# Mutating a Minibinder Against an ABM Domain-Containing Protein

The starting design was a helical minibinder of 73 residues, directed at an ABM domain-containing protein from Sordariomycetes.

Target: MSASKPELAFQVTIHLAPEDVDKFLEISRPAFERIKSEPGLTFFELYRSPEDPGALSWSEKWTESIEYILQEHVNKDYMKEYLAATEPMFTKPREVKFLNPIGPPFYYQKA

Starting design: SEEARKRRKWLESLLPRLIKIRDEAKKKLAEVMSAGDASPFAKWNSPDAFKHRQAIALAEYKIGLARSALAAQ

Backbone model:
Amino acid sequence: MSASKPELAFQVTIHLAPEDVDKFLEISRPAFERIKSEPGLTFFELYRSPEDPGALSWSEKWTESIEYILQEHVNKDYMKEYLAATEPMFTKPREVKFLNPIGPPFYYQKA
Amino acid sequence: SEEARKRRKWLESLLPRLIKIRDEAKKKLAEVMSAGDASPFAKWNSPDAFKHRQAIALAEYKIGLARSALAAQ
Repeated sequence: MSASKPELAFQVTIHLAPEDVDKFLEISRPAFERIKSEPGLTFFELYRSPEDPGALSWSEKWTESIEYILQEHVNKDYMKEYLAATEPMFTKPREVKFLNPIGPPFYYQKA
Repeated sequence: SEEARKRRKWLESLLPRLIKIRDEAKKKLAEVMSAGDASPFAKWNSPDAFKHRQAIALAEYKIGLARSALAAQ
């Protein structure tokens, strides 16, 4: 575990028409597969709201800085393709929360 | 701290540039959508519209990240 790099987290919520959720997942799948190869990405999981079926949320965690995300990561071709393909589907602007992980003991994932 | 002040200043300078890029791309997209006799669907899917939609989408995501990072300061 590298202690020398900053850790950050995002929580993102997007808003789609409910009938578009399956199409969004199909279109975005290549980006979700590709991002797993990023050495700085340490966690990613997508969630669907039962009470608002067009709302999708996810958390992602990085061992990289916000400067890296803004200057390098989002400018990668697969990220630009993902953003261009999915942005028109949103019914309102995405919501983004920038967070710092607290760390142990407030992290756990069973093997 | 000195690093936190530099980050804040950098984000504060970056955000207006991103907004300008987005707004210029939105203006260019509107010009594409208003010109000529093609259907709205055809205009939206044209190469020129796609280029501007791509620039808008990238800028919107960066704006969202930058604003959220500033709010967390």

Binder helix 3 lay along the target's helical residues L70, V74, K80, L83 and A84 and reached its strand residues F10, V96 and F98. From helix 1, binder R7 formed a salt bridge with target E67, and W10 rested against the target's E67, L70 and Q71. All structures and outcomes described here were computed, and none was checked by experiment. Mutations refer to the binder, and each mutant was compared with the baseline, the best design up to that point.

1. L58→V/A66→V ranked higher and became the baseline. In helix 3, the shorter V58 kept target K80 but gave up V74, while V66 reached target L70, which alanine had not. The added hydrophobic contact may have helped, although neither mutation was tried alone.

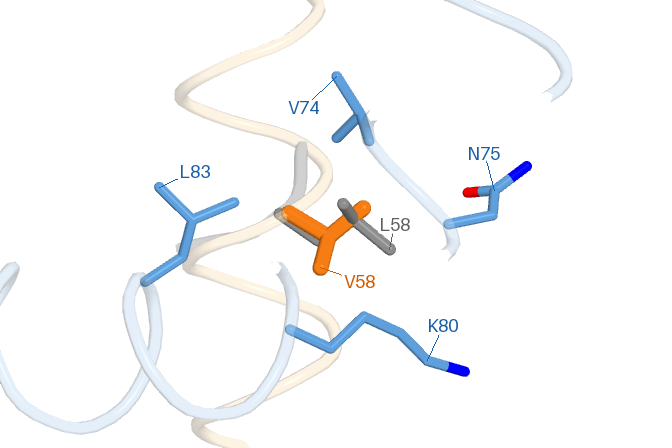
L58→V beside target V74, N75, K80 and L83, with the old side chain gray, the new one orange and target residues blue. Dashes in these pictures mark polar contacts in a single prediction; the text follows the consensus of the predictions, so the two can differ.

2. Predicted affinity was far lower for K62→E/L65→V, which could not be placed reliably on the target. K62 had lain across target L70 and V74, hydrogen bonding to N75 and the L70 backbone, and L65 had touched target F10, L70 and F98. Glutamate cannot donate those bonds, and valine has less reach.

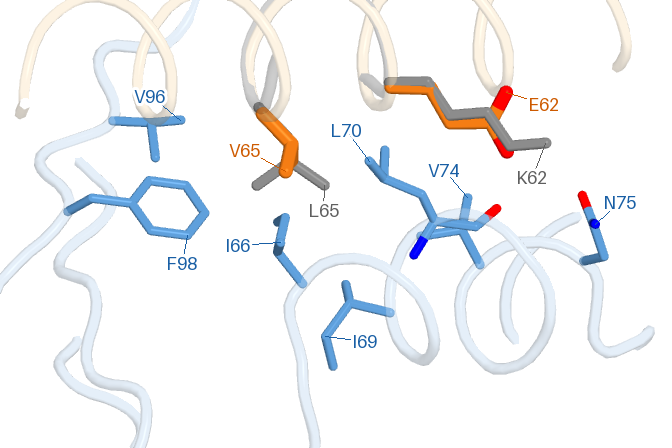
L65→V/K62→E, laid onto the baseline pose, near target L70, V74, N75 and F98.

3. W44→M/Y61→G/K62→A/L65→W also ranked far lower, with no dependable binding arrangement. It removed the side chains that had met target P88 (W44, in helix 2), V74, L83 and R94 (Y61), and L70 and N75 (K62), and put a bulky ring at position 65. No single cause could be isolated.

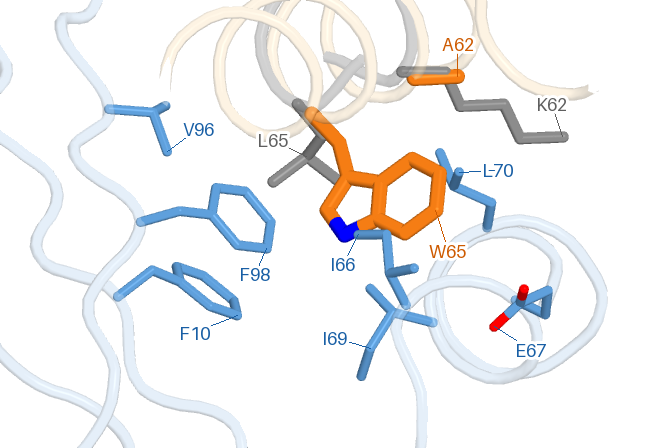
L65→W/K62→A, laid onto the baseline pose, near target F10, I69, L70 and F98.

4. Q73→L left predicted affinity about the same, and the baseline stood. Neither side chain at the binder's C-terminus made lasting contact with the target.

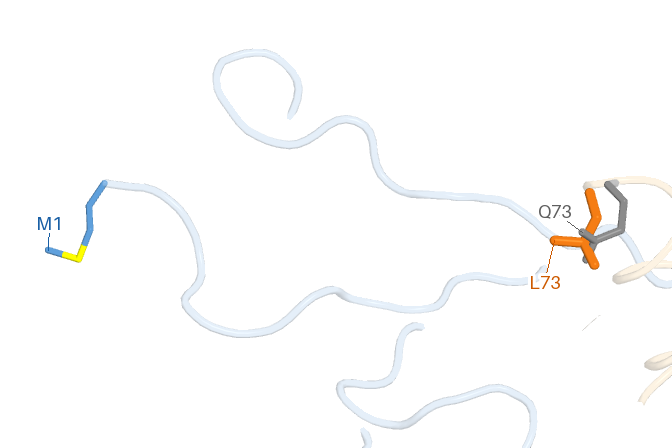
Q73→L shown with target M1.

5. With L14→Y, the ranking hardly moved. In helix 1, tyrosine settled against target L70, which leucine had only grazed, but the fuller contact brought no evident benefit, and L14 was retained.

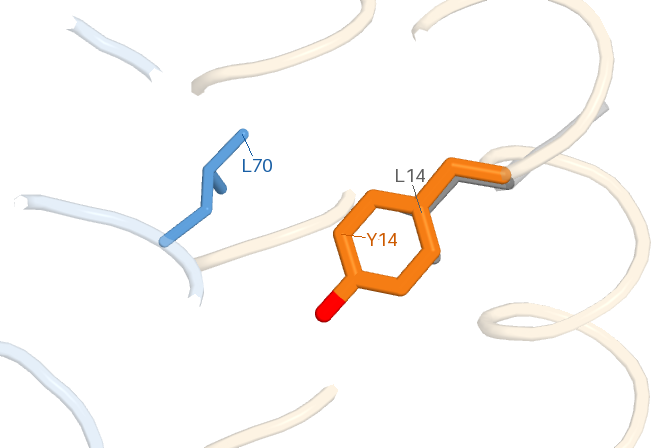
L14→Y beside target L70.

6. R7→Y was expected to be a weaker binder. Tyrosine still touched target I66 but could not form the salt bridge with E67, and binder W10 lost target Q71. The charge pair probably helped hold helix 1 in place.

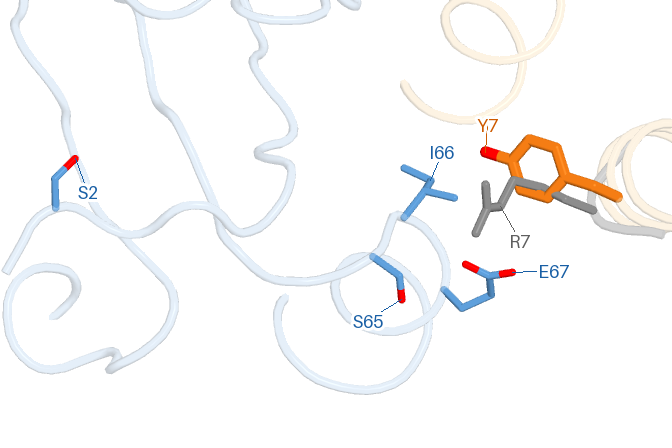
R7→Y near target I66 and E67.

7. L65→M raised predicted affinity and was carried forward. Methionine kept target F10 and F98 and exchanged L70 for V96, while binder Y61 gained target I69. A flexible, nonpolar chain apparently suited this hydrophobic patch of strand residues.

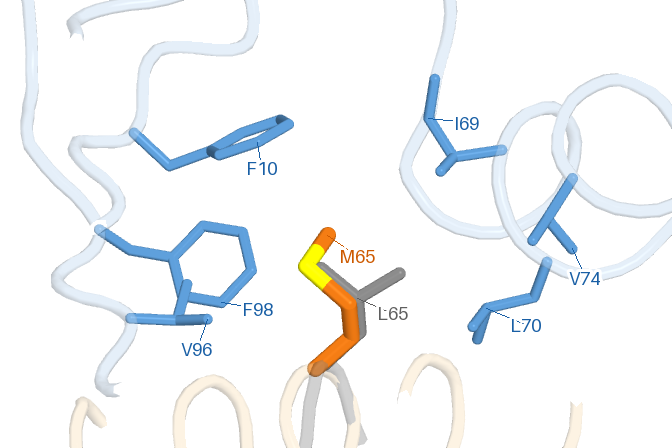
L65→M among target F10, I69, L70, V96 and F98.

8. The Y61→E mutant ranked far lower. Tyrosine had spanned target I69, V74, L83 and R94, whereas glutamate found no stable partner. Binder R7 also lost target I66, and M65 lost V96 and F98. This largely nonpolar site seemed unable to accommodate a carboxylate.

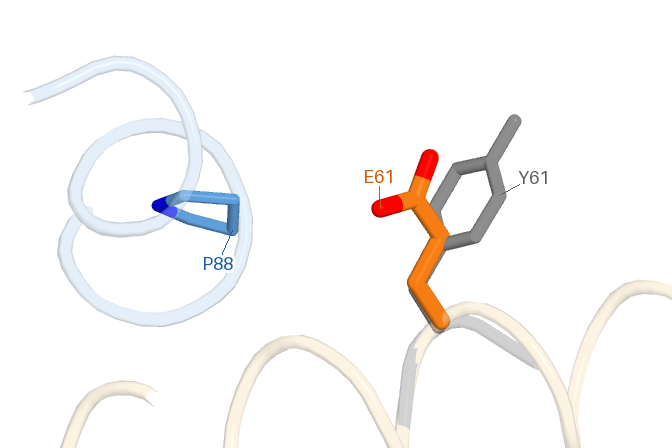
Y61→E near target P88, with the baseline binder laid onto the new pose.

9. R7→F/Y61→F was expected to be a much weaker binder. F7 touched target I66 and E67 without a salt bridge. F61 kept target V74, L83 and R94 but lost I69, and binder M65 shifted from target V96 toward I69 and L70. Since replacing R7 had already proved costly, the missing tyrosine hydroxyl could not be assigned all the blame.

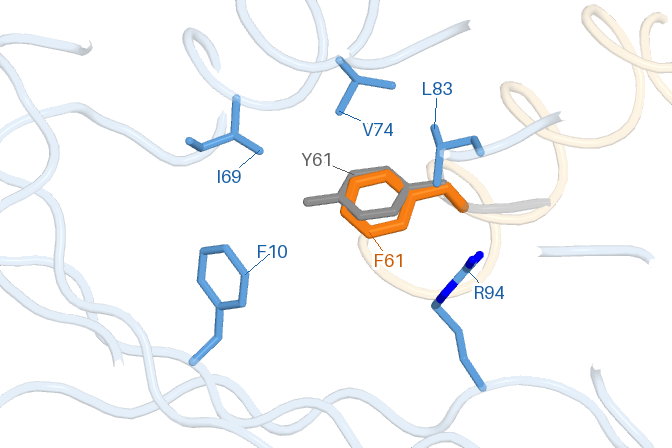
Y61→F among target F10, I69, V74, L83 and R94.

10. For L11→M/L14→I/E60→V/M65→E, predicted affinity fell sharply and the binder's position became uncertain. L11 and L14 had only brushed target L70, and binder E60 had sat near the like-charged target E87. Placing a charge where M65 had met target F10, V96 and F98 was a plausible cause, though not an isolated one.

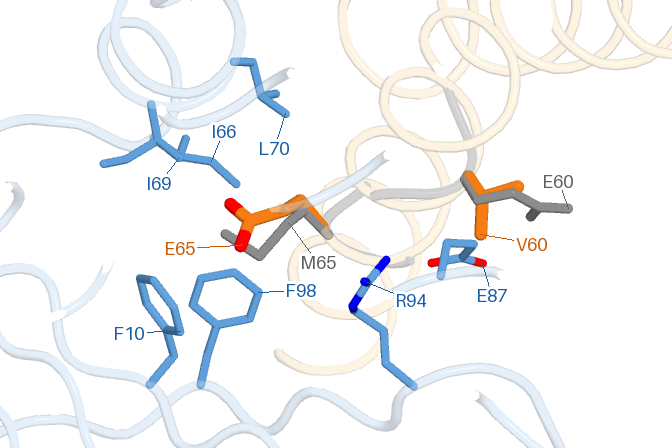
M65→E/E60→V, laid onto the baseline pose, near target F10, F98, E87 and R94.

11. F50→Y/Q54→H ranked level with the baseline and was not kept. Both new helix 3 side chains hydrogen bonded to target E81, and H54 retained target K80 and A84. However, position 50 left target A84 and binder K62 lost its bond to target N75, perhaps offsetting the gains.

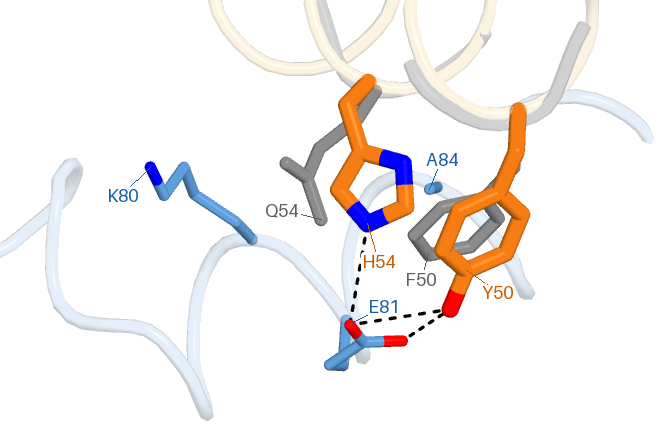
Q54→H/F50→Y beside target K80, E81 and A84.

12. Predicted affinity was much lower for R53→K/V66→K, and no trustworthy complex emerged. R53 had only skimmed target A84, and lysine preserved its charge. The likelier problem was a charged K66 where valine had met the hydrophobic target L70.

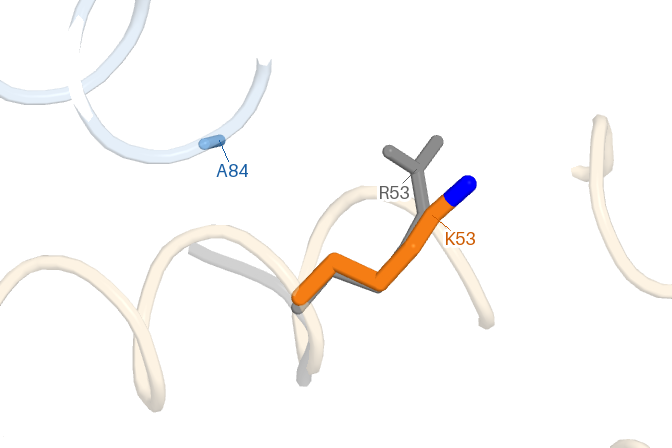
R53→K, laid onto the baseline pose, near target A84.

13. R53→M/A57→N/K62→I/M65→T ranked far lower and likewise had no reliable placement. Beyond altering the light contact with target A84, it put a larger, polar residue where A57 had met target L83 and E87. It also removed the hydrogen-bonding amine of K62 and offered target F10, V96 and F98 only a short threonine. Any of these could have contributed.

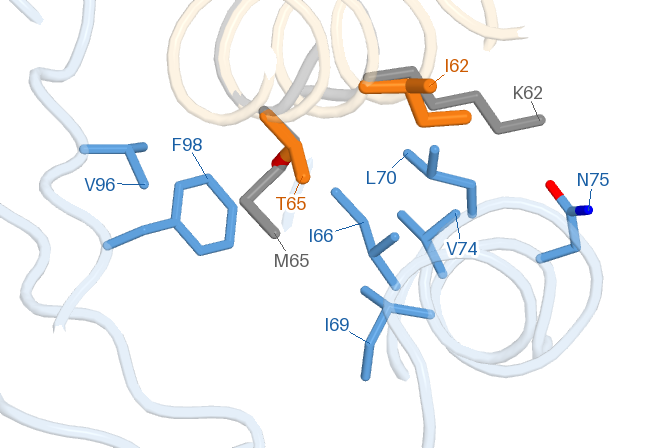
M65→T/K62→I, laid onto the baseline pose, near target L70, N75, V96 and F98.

14. Q54→Y/Y61→V lowered predicted affinity. Y54 met target K80 and A84 as glutamine had. V61 kept target V74, L83 and R94 but lost I69, while binder M65 moved from target V96 toward I69, L70 and V74. Valine may have filled the tyrosine's site incompletely.

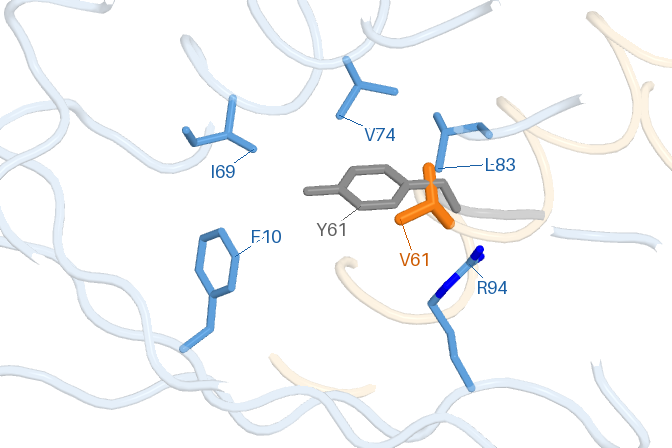
Y61→V among target F10, I69, V74, L83 and R94.

15. A38→G/A57→G/M65→L/S68→G was expected to be a stronger binder and became the baseline. Loop residue 38 made no steady target contact in either form. G57 only brushed target L83, E87 and R94, and G68 grazed V96 and F98, giving up serine's bond to the V96 backbone. The restored L65 traded target V96 for L70, and Y61 lost target I69. Binder R53 now lay against target A84 and hydrogen bonded to its backbone, while binder E60 gained a backbone hydrogen bond with target R94. The glycines may have let helix 3 sit closer, but no mutation could be credited individually.

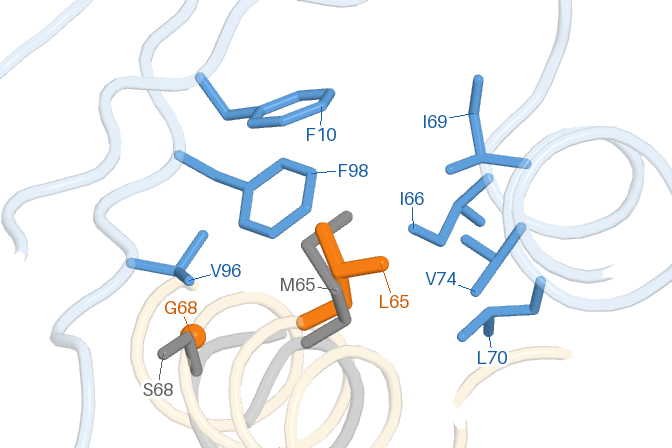
M65→L/S68→G near target F10, L70, V96 and F98.

16. E60→W made little difference to predicted affinity and was not adopted. Tryptophan removed the like-charge pairing with target E87, hydrogen bonded to it and reached target P93, while binder F50 gained target E81. In possible compensation, the bond with target R94 disappeared, binder R7 lost target I66, and Y61 lost target V12 and its hydrogen bond to the target's own E60.

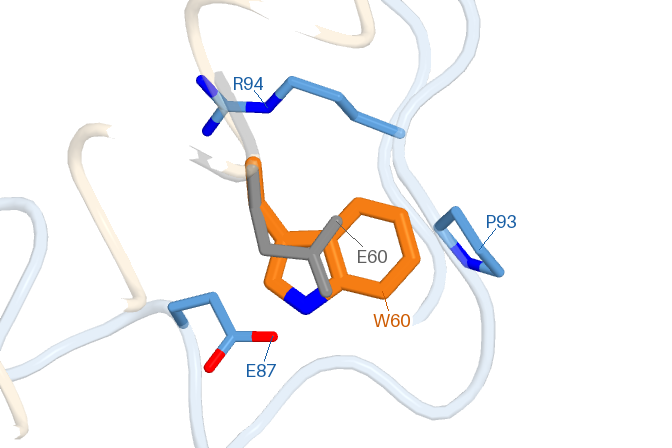
E60→W beside target E87, P93 and R94.

17. L14→G ranked about the same as the baseline, which stayed in place. The slight contact with target L70 vanished, as did that of binder Y61 with target V12. Taken with the tyrosine result, this suggested that position 14 contributed little.

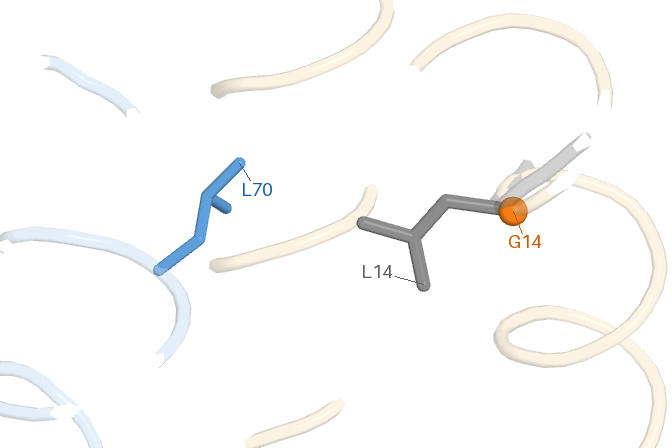
L14→G beside target L70.

The best design overall was mutant 15, which differed from the start by A38→G/A57→G/L58→V/A66→V/S68→G. It ranked far higher than the starting design, and its interface was modelled with confidence.

Final design: SEEARKRRKWLESLLPRLIKIRDEAKKKLAEVMSAGDGSPFAKWNSPDAFKHRQAIGVAEYKIGLVRGALAAQ

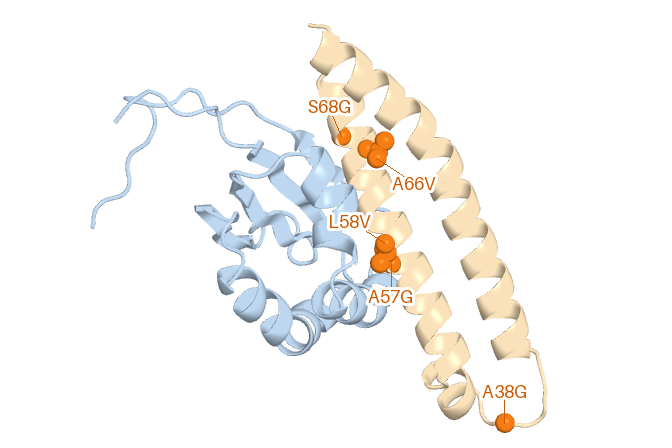
The final complex, with the target pale blue, the binder pale orange and side chains that differ from the start as orange spheres.

Against this target, the predictions favored a largely hydrophobic face on helix 3, supported by a few polar contacts. They favored tyrosine at binder position 61, which in the final design met target V12, V74, M79, L83 and R94 and hydrogen bonded to target E60. Position 65 suited leucine or methionine against target F10 and F98. In helix 1, arginine at position 7 paired with target E67, beside the untested W10. Lysine at 62 bonded to target N75 and the L70 backbone, although it was only ever replaced alongside other residues. Valines at binder positions 58 and 66 and glycines at 57 and 68 were favored as parts of combinations.

The predictions argued against glutamate at binder position 61 and against aromatic replacements for R7. With less certainty, they also disfavored charge at 65 or 66, short branched or very bulky residues at 65, and loss of K62. The changes tried at binder positions 14 and 73, the paired changes at 50 and 54, and tryptophan at 60 offered no predicted advantage.